Mutating a nanobody against a barstar domain-containing protein

The target is a barstar (barnase inhibitor) domain-containing protein from a Candidatus Saccharibacteria bacterium.

Target sequence: MYKEKDMLTIELNCTGKTPEDVREELAEALQFPDYYGKNWDAFDECMCDLDWLEDIDEIHITLIDYKPDNSDGYDGILYFIPNSIWYWRNDLEQQKHDMTPHKKISLLIQ

Starting nanobody, numbered sequentially rather than by an antibody scheme: QVQLVETGGGLVQPGGSLRLSCTASGFTFSLNMMTWYRQAPGKQRELVAVIDLSGDKTNYTDSVRGRFTISRDNTKNMVYLQMNSLKPEDTAVYYCNVDFGTSWGQGTQVTVSS

A model of the two together, with the target as the first chain:
Amino acid sequence: MYKEKDMLTIELNCTGKTPEDVREELAEALQFPDYYGKNWDAFDECMCDLDWLEDIDEIHITLIDYKPDNSDGYDGILYFIPNSIWYWRNDLEQQKHDMTPHKKISLLIQ
Amino acid sequence: QVQLVETGGGLVQPGGSLRLSCTASGFTFSLNMMTWYRQAPGKQRELVAVIDLSGDKTNYTDSVRGRFTISRDNTKNMVYLQMNSLKPEDTAVYYCNVDFGTSWGQGTQVTVSS
Repeated sequence: MYKEKDMLTIELNCTGKTPEDVREELAEALQFPDYYGKNWDAFDECMCDLDWLEDIDEIHITLIDYKPDNSDGYDGILYFIPNSIWYWRNDLEQQKHDMTPHKKISLLIQ
Repeated sequence: QVQLVETGGGLVQPGGSLRLSCTASGFTFSLNMMTWYRQAPGKQRELVAVIDLSGDKTNYTDSVRGRFTISRDNTKNMVYLQMNSLKPEDTAVYYCNVDFGTSWGQGTQVTVSS
């Protein structure tokens, strides 16, 4: 039996949305569990877990017309999503011997 | 559409150096992580190096750590791979992409041979 990989593709139109609006749309699309506290720290914890997404090992996120908001010294989307991608690439327990992370997350902003 | 153009490959002796360049278009370059991959004949494409949006954070596969340096110039939409102390095992076609991107350029051939 040939083994197939599942892939989750998320495309969001971010026109007129705050980073927090986009965070919540991503949380819904990624099926974040009920214990998700709807803040950036909780978002980071869930992005570094993803155990509820069984059999999905590739996640492709495209954000269209995203406008960063750096009023807190950083933009939450541009801080926490790349941080979670680094987590998956640098957590030795989460990687195969070929440097392939267990969750392959990509972020493309158009 | 995403377009990647890799240059700078060539034939070099063991211990030599090369600098690869990648020009990217079709997306907001400064808001995306960038990755170098390589593919040797008969092998799967493998990750070589990754760089974050600003260039502050980088990581490398173990076989190139300390010898290769990824960098980027967000004003020119370019990502680079400085390859030092090259070994025959580094022989491959090298590709850049947005991290885990699905569009590929033609790559640039690096051959390390005496």

All structures and binding outcomes described here are computational predictions, not measurements.

The first variant combines the nanobody mutations G26D, L31Q, L53Y and N59S, and is predicted to bind less strongly than the starting design. Originally, G26 grazes target Q110, L31 rests against target I109, L53 meets target L78 and P82, and N59 lies against target W86 while hydrogen bonding to N90. The variant cannot be placed reliably on the target. Disturbed hydrophobic packing is a plausible cause, but no mutation can be singled out, and the starting sequence remains the working design.

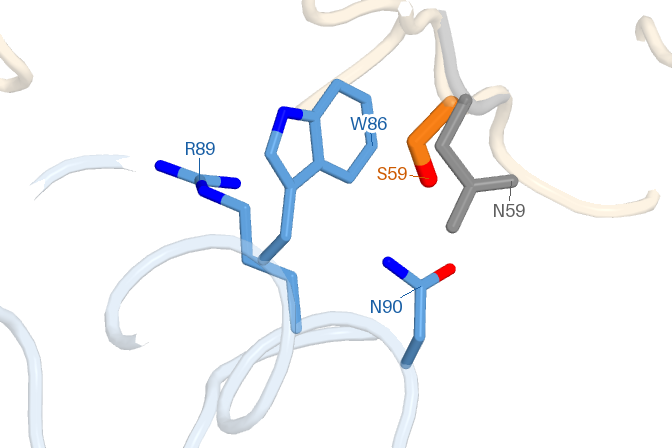
N59S near target W86, R89 and N90, with the old side chain gray, the new one orange and target residues blue. Each close-up shows one of several predicted models, with close polar atoms joined by dashes; only those that persist from model to model count as bonds in the text.

In the N59R variant, predicted recognition of the target is about equal to that of the working design. This CDR2 arginine preserves the contact with target W86 and the hydrogen bond to N90, and adds a salt bridge to target E93. The cost of desolvating the charges and ordering a flexible side chain may offset the new interaction. The mutation is not retained.

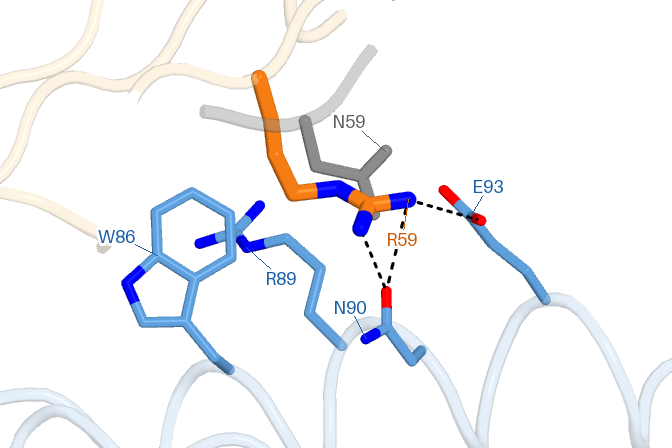
N59R with target W86, R89, N90 and E93.

Introduced into CDR1, F27R is a predicted setback for binding and is discarded. The phenylalanine lies against L108 on a target strand, whereas the arginine variant has no dependable docked structure. A charged group is probably a poor substitute for an aromatic ring beside this leucine.

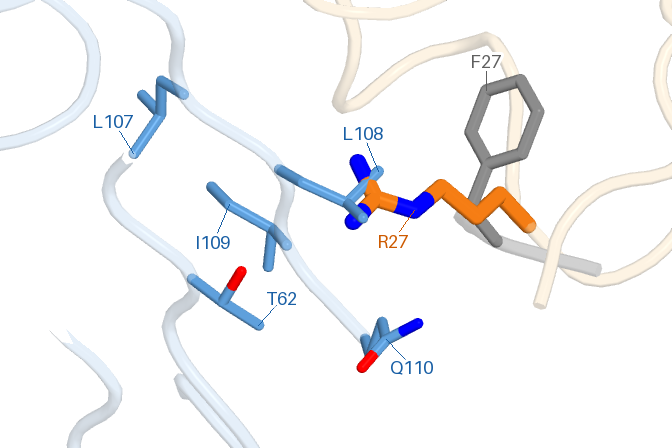
F27R beside target L107, L108, I109 and Q110.

With L31F, M33F, D52W and K57H together, the nanobody is expected to bind less strongly than the working design. Beforehand, L31 contacts target I109, M33 spans the helical target residues P82, I85 and W86, and K57 and, marginally, D52 meet that same tryptophan. The variant's placement is uncertain. Introducing so many rigid rings may crowd the interface, and none is kept.

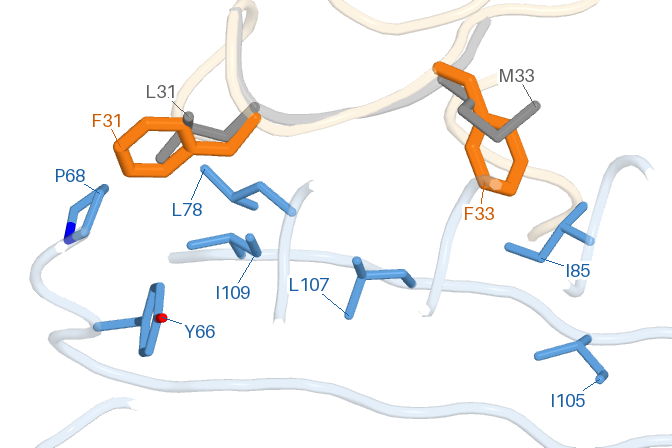
M33F and L31F near target L78, I85, L107 and I109.

For T35S, modelled recognition is essentially the same as in the working design, which stays unchanged. The CDR1 threonine only brushes target R89, and the smaller serine makes no consistent contact, so the missing methyl group appears to contribute little.

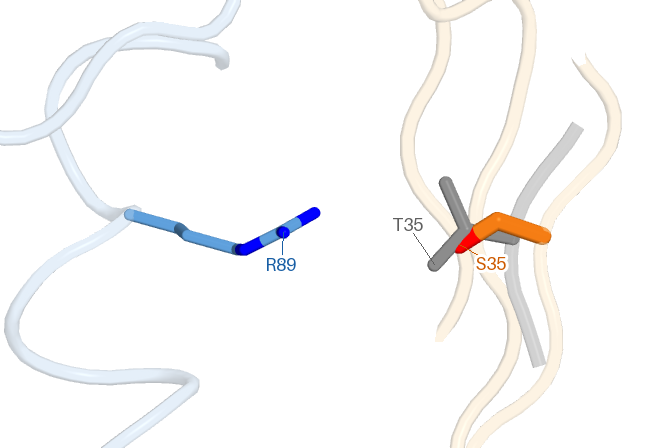
T35S beside target R89.

Placed in CDR3, T102L is a predicted improvement for binding. Threonine scarcely reaches H60 on a target strand, but the longer, nonpolar leucine settles against it, plausibly burying more surface. The backbone of nanobody G26 also gains a hydrogen bond to target Q110. This variant becomes the working design.

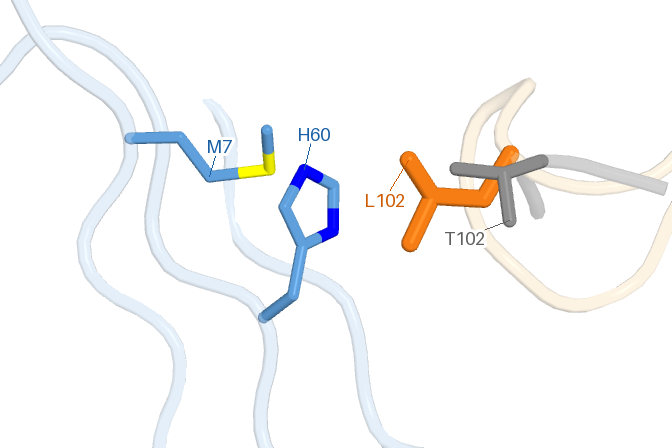
T102L with target M7 and H60.

The variant carrying G26D, N32Q, V98L and F100S is predicted to bind far less strongly than the working design. The original residues all engage the target's strands: G26 bonds to Q110, N32 contacts L108 and I109 and bonds to the latter's backbone, V98 meets L108, and F100 lies against K104 and S106 as well as helical R89. No credible complex emerges after mutation. Losing the aromatic ring could matter, but so could the other changes, and the set is dropped.

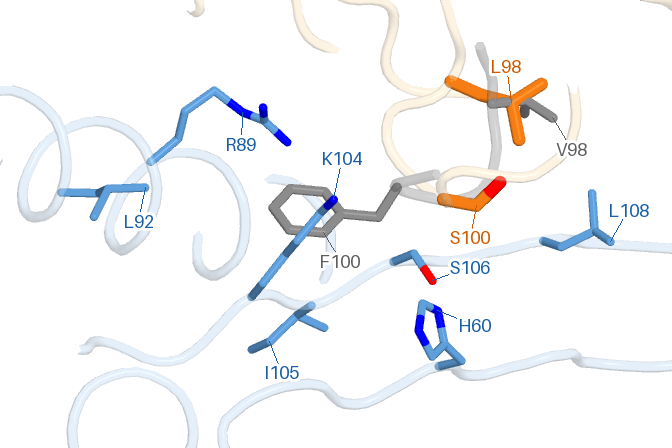
F100S and V98L near target R89, K104, S106 and L108.

With G26N, L31Q, L53F and T58D, computed recognition is much poorer than in the working design. There, G26 bonds to target Q110, L31 contacts target P68 and I109, L53 contacts target L78, and T58 skims target W86. The variant lacks a reliable binding mode and is set aside. Like the first variant, it replaces glycine 26 and puts a polar glutamine against a hydrophobic patch, making both changes suspects without isolating either.

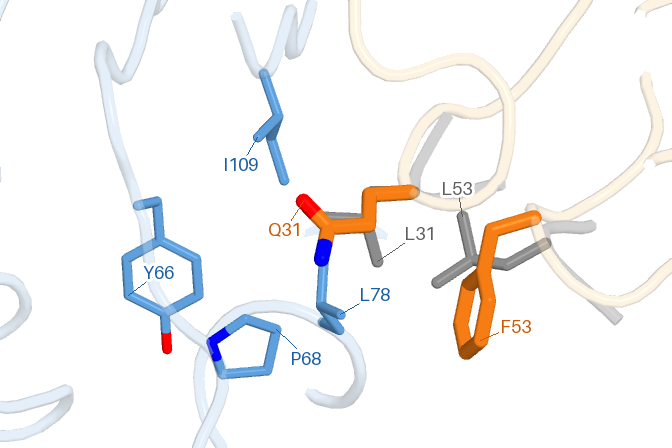
L31Q and L53F near target Y66, P68, L78 and I109.

Introduced together, T28I, L31Y, M33T and N59I are predicted to improve binding. In CDR1, I28 keeps the main-chain hydrogen bond with target I109 and adds side-chain packing against it. Y31 retains target I109 and exchanges P68 for L78, while the shorter T33 keeps target W86 but gives up P82 and I85. In CDR2, I59 loses the hydrogen bond to target N90 and lies along W86, R89 and E93.

Neighbouring nanobody residues adjust as well. D52 closes on target W86, L53 moves from target L78 to P82, and N32 loses its packing against target L108 and its bond to the I109 backbone. Better nonpolar complementarity may outweigh the lost hydrogen bonds, although the credit belongs to the combination. All four mutations enter the working design.

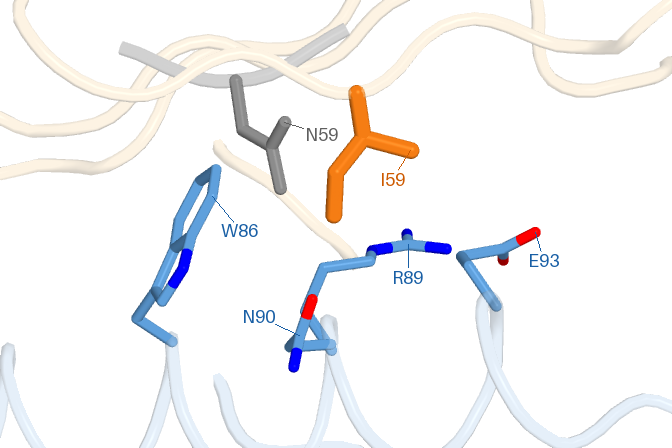
N59I with target W86, R89, N90 and E93.

The N32W variant is expected to bind far less strongly than the working design and is not pursued. The asparagine now makes only glancing contact with target L107 and L108, yet with tryptophan the complex cannot be modelled with confidence. Light contact evidently need not mean spare room, and the indole may be too bulky beside the strand.

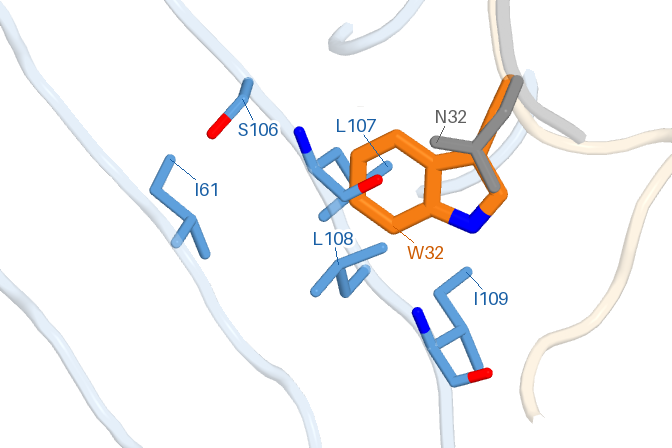
N32W beside target S106, L107, L108 and I109.

In the variant with I28V, Y31A, K57L and F100D, predicted recognition is much poorer than in the working design. V28 and A31 keep their predecessors' partners, target I109 and, for A31, also L78, while L57 still meets target W86. The clearest change is in CDR3, where F100 lay against target R89, K104 and I105 but D100 only grazes H60, K104 and S106. This suggests that the ring's broad surface matters, though the smaller CDR1 side chains may also cost packing. The working design is unchanged.

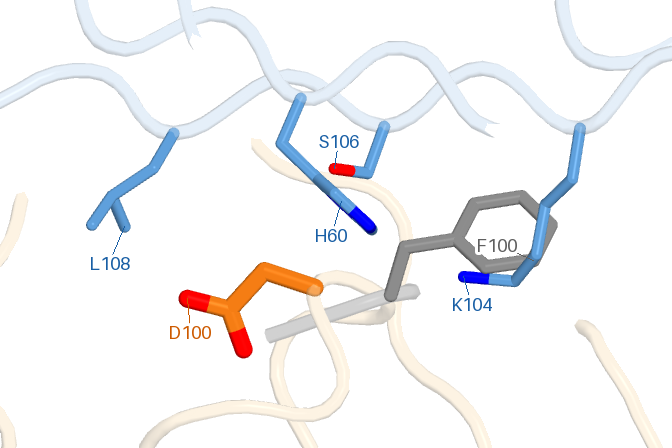
F100D near target H60, K104, S106 and L108.

In CDR2, V50M is a predicted setback for binding and is not adopted. Methionine keeps the valine's contacts with target W86 and R89 and also reaches I85. Nanobody Y31 gains target P68, and nanobody N32 and Y37 gain hydrogen bonds to the target I109 backbone and R89, respectively. These added contacts do not explain the decline.

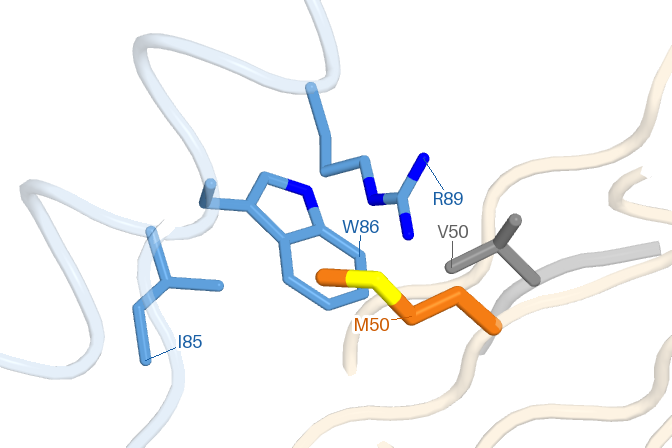
V50M with target I85, W86 and R89.

The L53H variant is predicted to bind more strongly than the working design. Histidine rests against target P82 just as leucine did, while nanobody V98 loses its packing against target L108. A flat ring can stack favorably on proline, but the contacts offer no clear explanation. The mutation joins the working design.

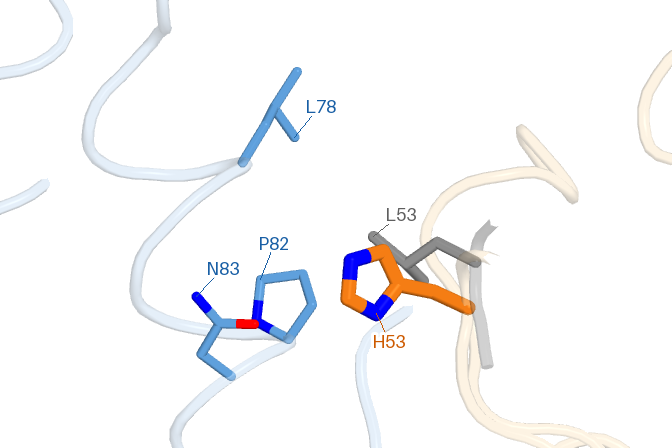
L53H with target L78, P82 and N83.

With D99N, modelled recognition is far poorer than in the working design. The CDR3 aspartate forms a salt bridge with target R89, whereas the neutral asparagine contacts target L107 and hydrogen bonds to its backbone. The nanobody shifts: I28 trades side-chain contact with target I109 for Q110, N32 switches its bond from target L107 to I109, Y31 reaches target P68, and V50 leaves target R89. Since the two side chains are nearly identical in size, the charge probably anchors the original orientation. D99 is kept.

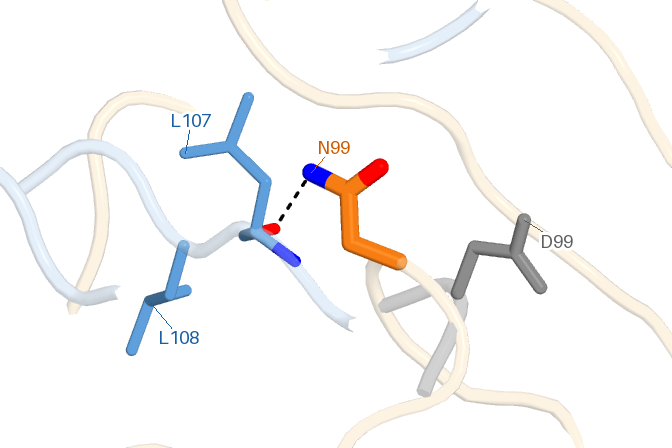
D99N near target L107 and L108.

At the adjacent position, V98M is a major predicted setback for binding and is also discarded. Valine only lightly touches target S106, L107 and L108, and the methionine variant has no trustworthy placement. The longer side chain may crowd the strand or alter the shape of CDR3.

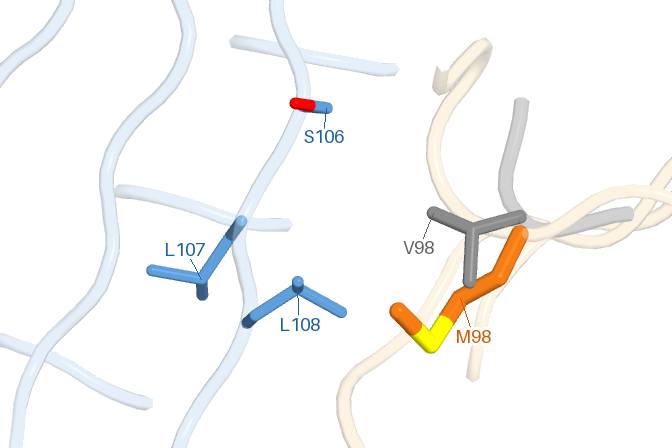
V98M beside target S106, L107 and L108.

The variant combining I28Y, Y31F, N32H and D52V is predicted to bind far less strongly than the working design. Along the target's strand, Y28 keeps its interactions with I109 and adds Q110, and H32 exchanges the bond to the L107 backbone for one to I109 while contacting L108 and I109. F31 adds target P68 to L78 and I109. However, the nanobody moves, V52 loses the aspartate's contact with target W86, and T33, V50 and H53 lose target W86, R89 and P82, respectively. Strand contacts seem to come at the helix's expense, and the set is not kept.

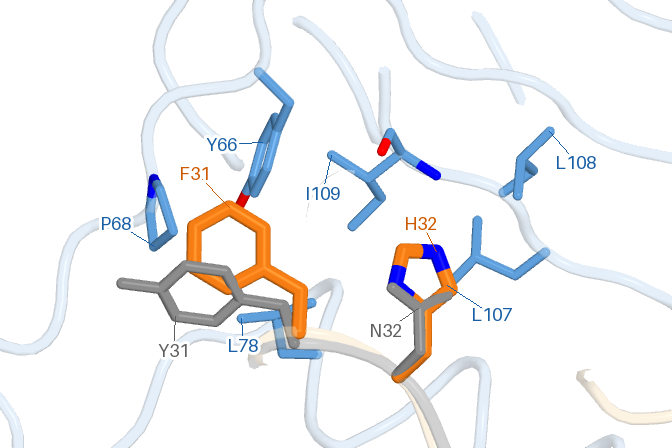
Y31F and N32H near target P68, L78, L108 and I109.

The best design overall therefore carries T28I, L31Y, M33T, L53H, N59I and T102L. It has a confidently modelled interface and is predicted to bind far better than the starting nanobody.

Final sequence: QVQLVETGGGLVQPGGSLRLSCTASGFIFSYNTMTWYRQAPGKQRELVAVIDHSGDKTIYTDSVRGRFTISRDNTKNMVYLQMNSLKPEDTAVYYCNVDFGLSWGQGTQVTVSS

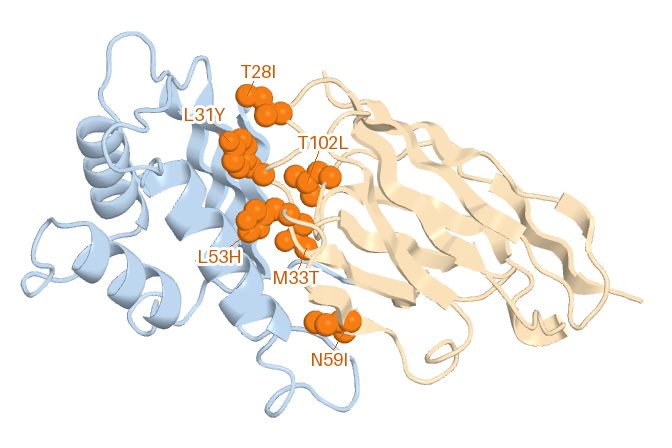
The final complex, with the target pale blue, the nanobody pale orange and side chains that differ from the start shown as orange spheres.

The predictions favor a binder that holds the target's strand at L107 to Q110 and its helix at P82 to R89 simultaneously. On the strand side, they favor backbone hydrogen bonds from nanobody G26 and position 28, an aromatic F27 against target L108, and leucine at 102 against target H60. Isoleucine at 28 and tyrosine at 31 suit target I109 and L78, though the evidence for both comes from a combination.

On the helix side, the predictions favor a negative charge at nanobody position 99 opposite target R89, histidine at 53 against target P82, and compact side chains such as T33, V50 and I59 around target W86. The F100 ring, bridging target R89 and K104, also appears worth preserving. They disfavor arginine at 27, neutralizing D99, and enlarging N32, V50 or V98, and they give little reason to add contacts that pull the binder away from the helix.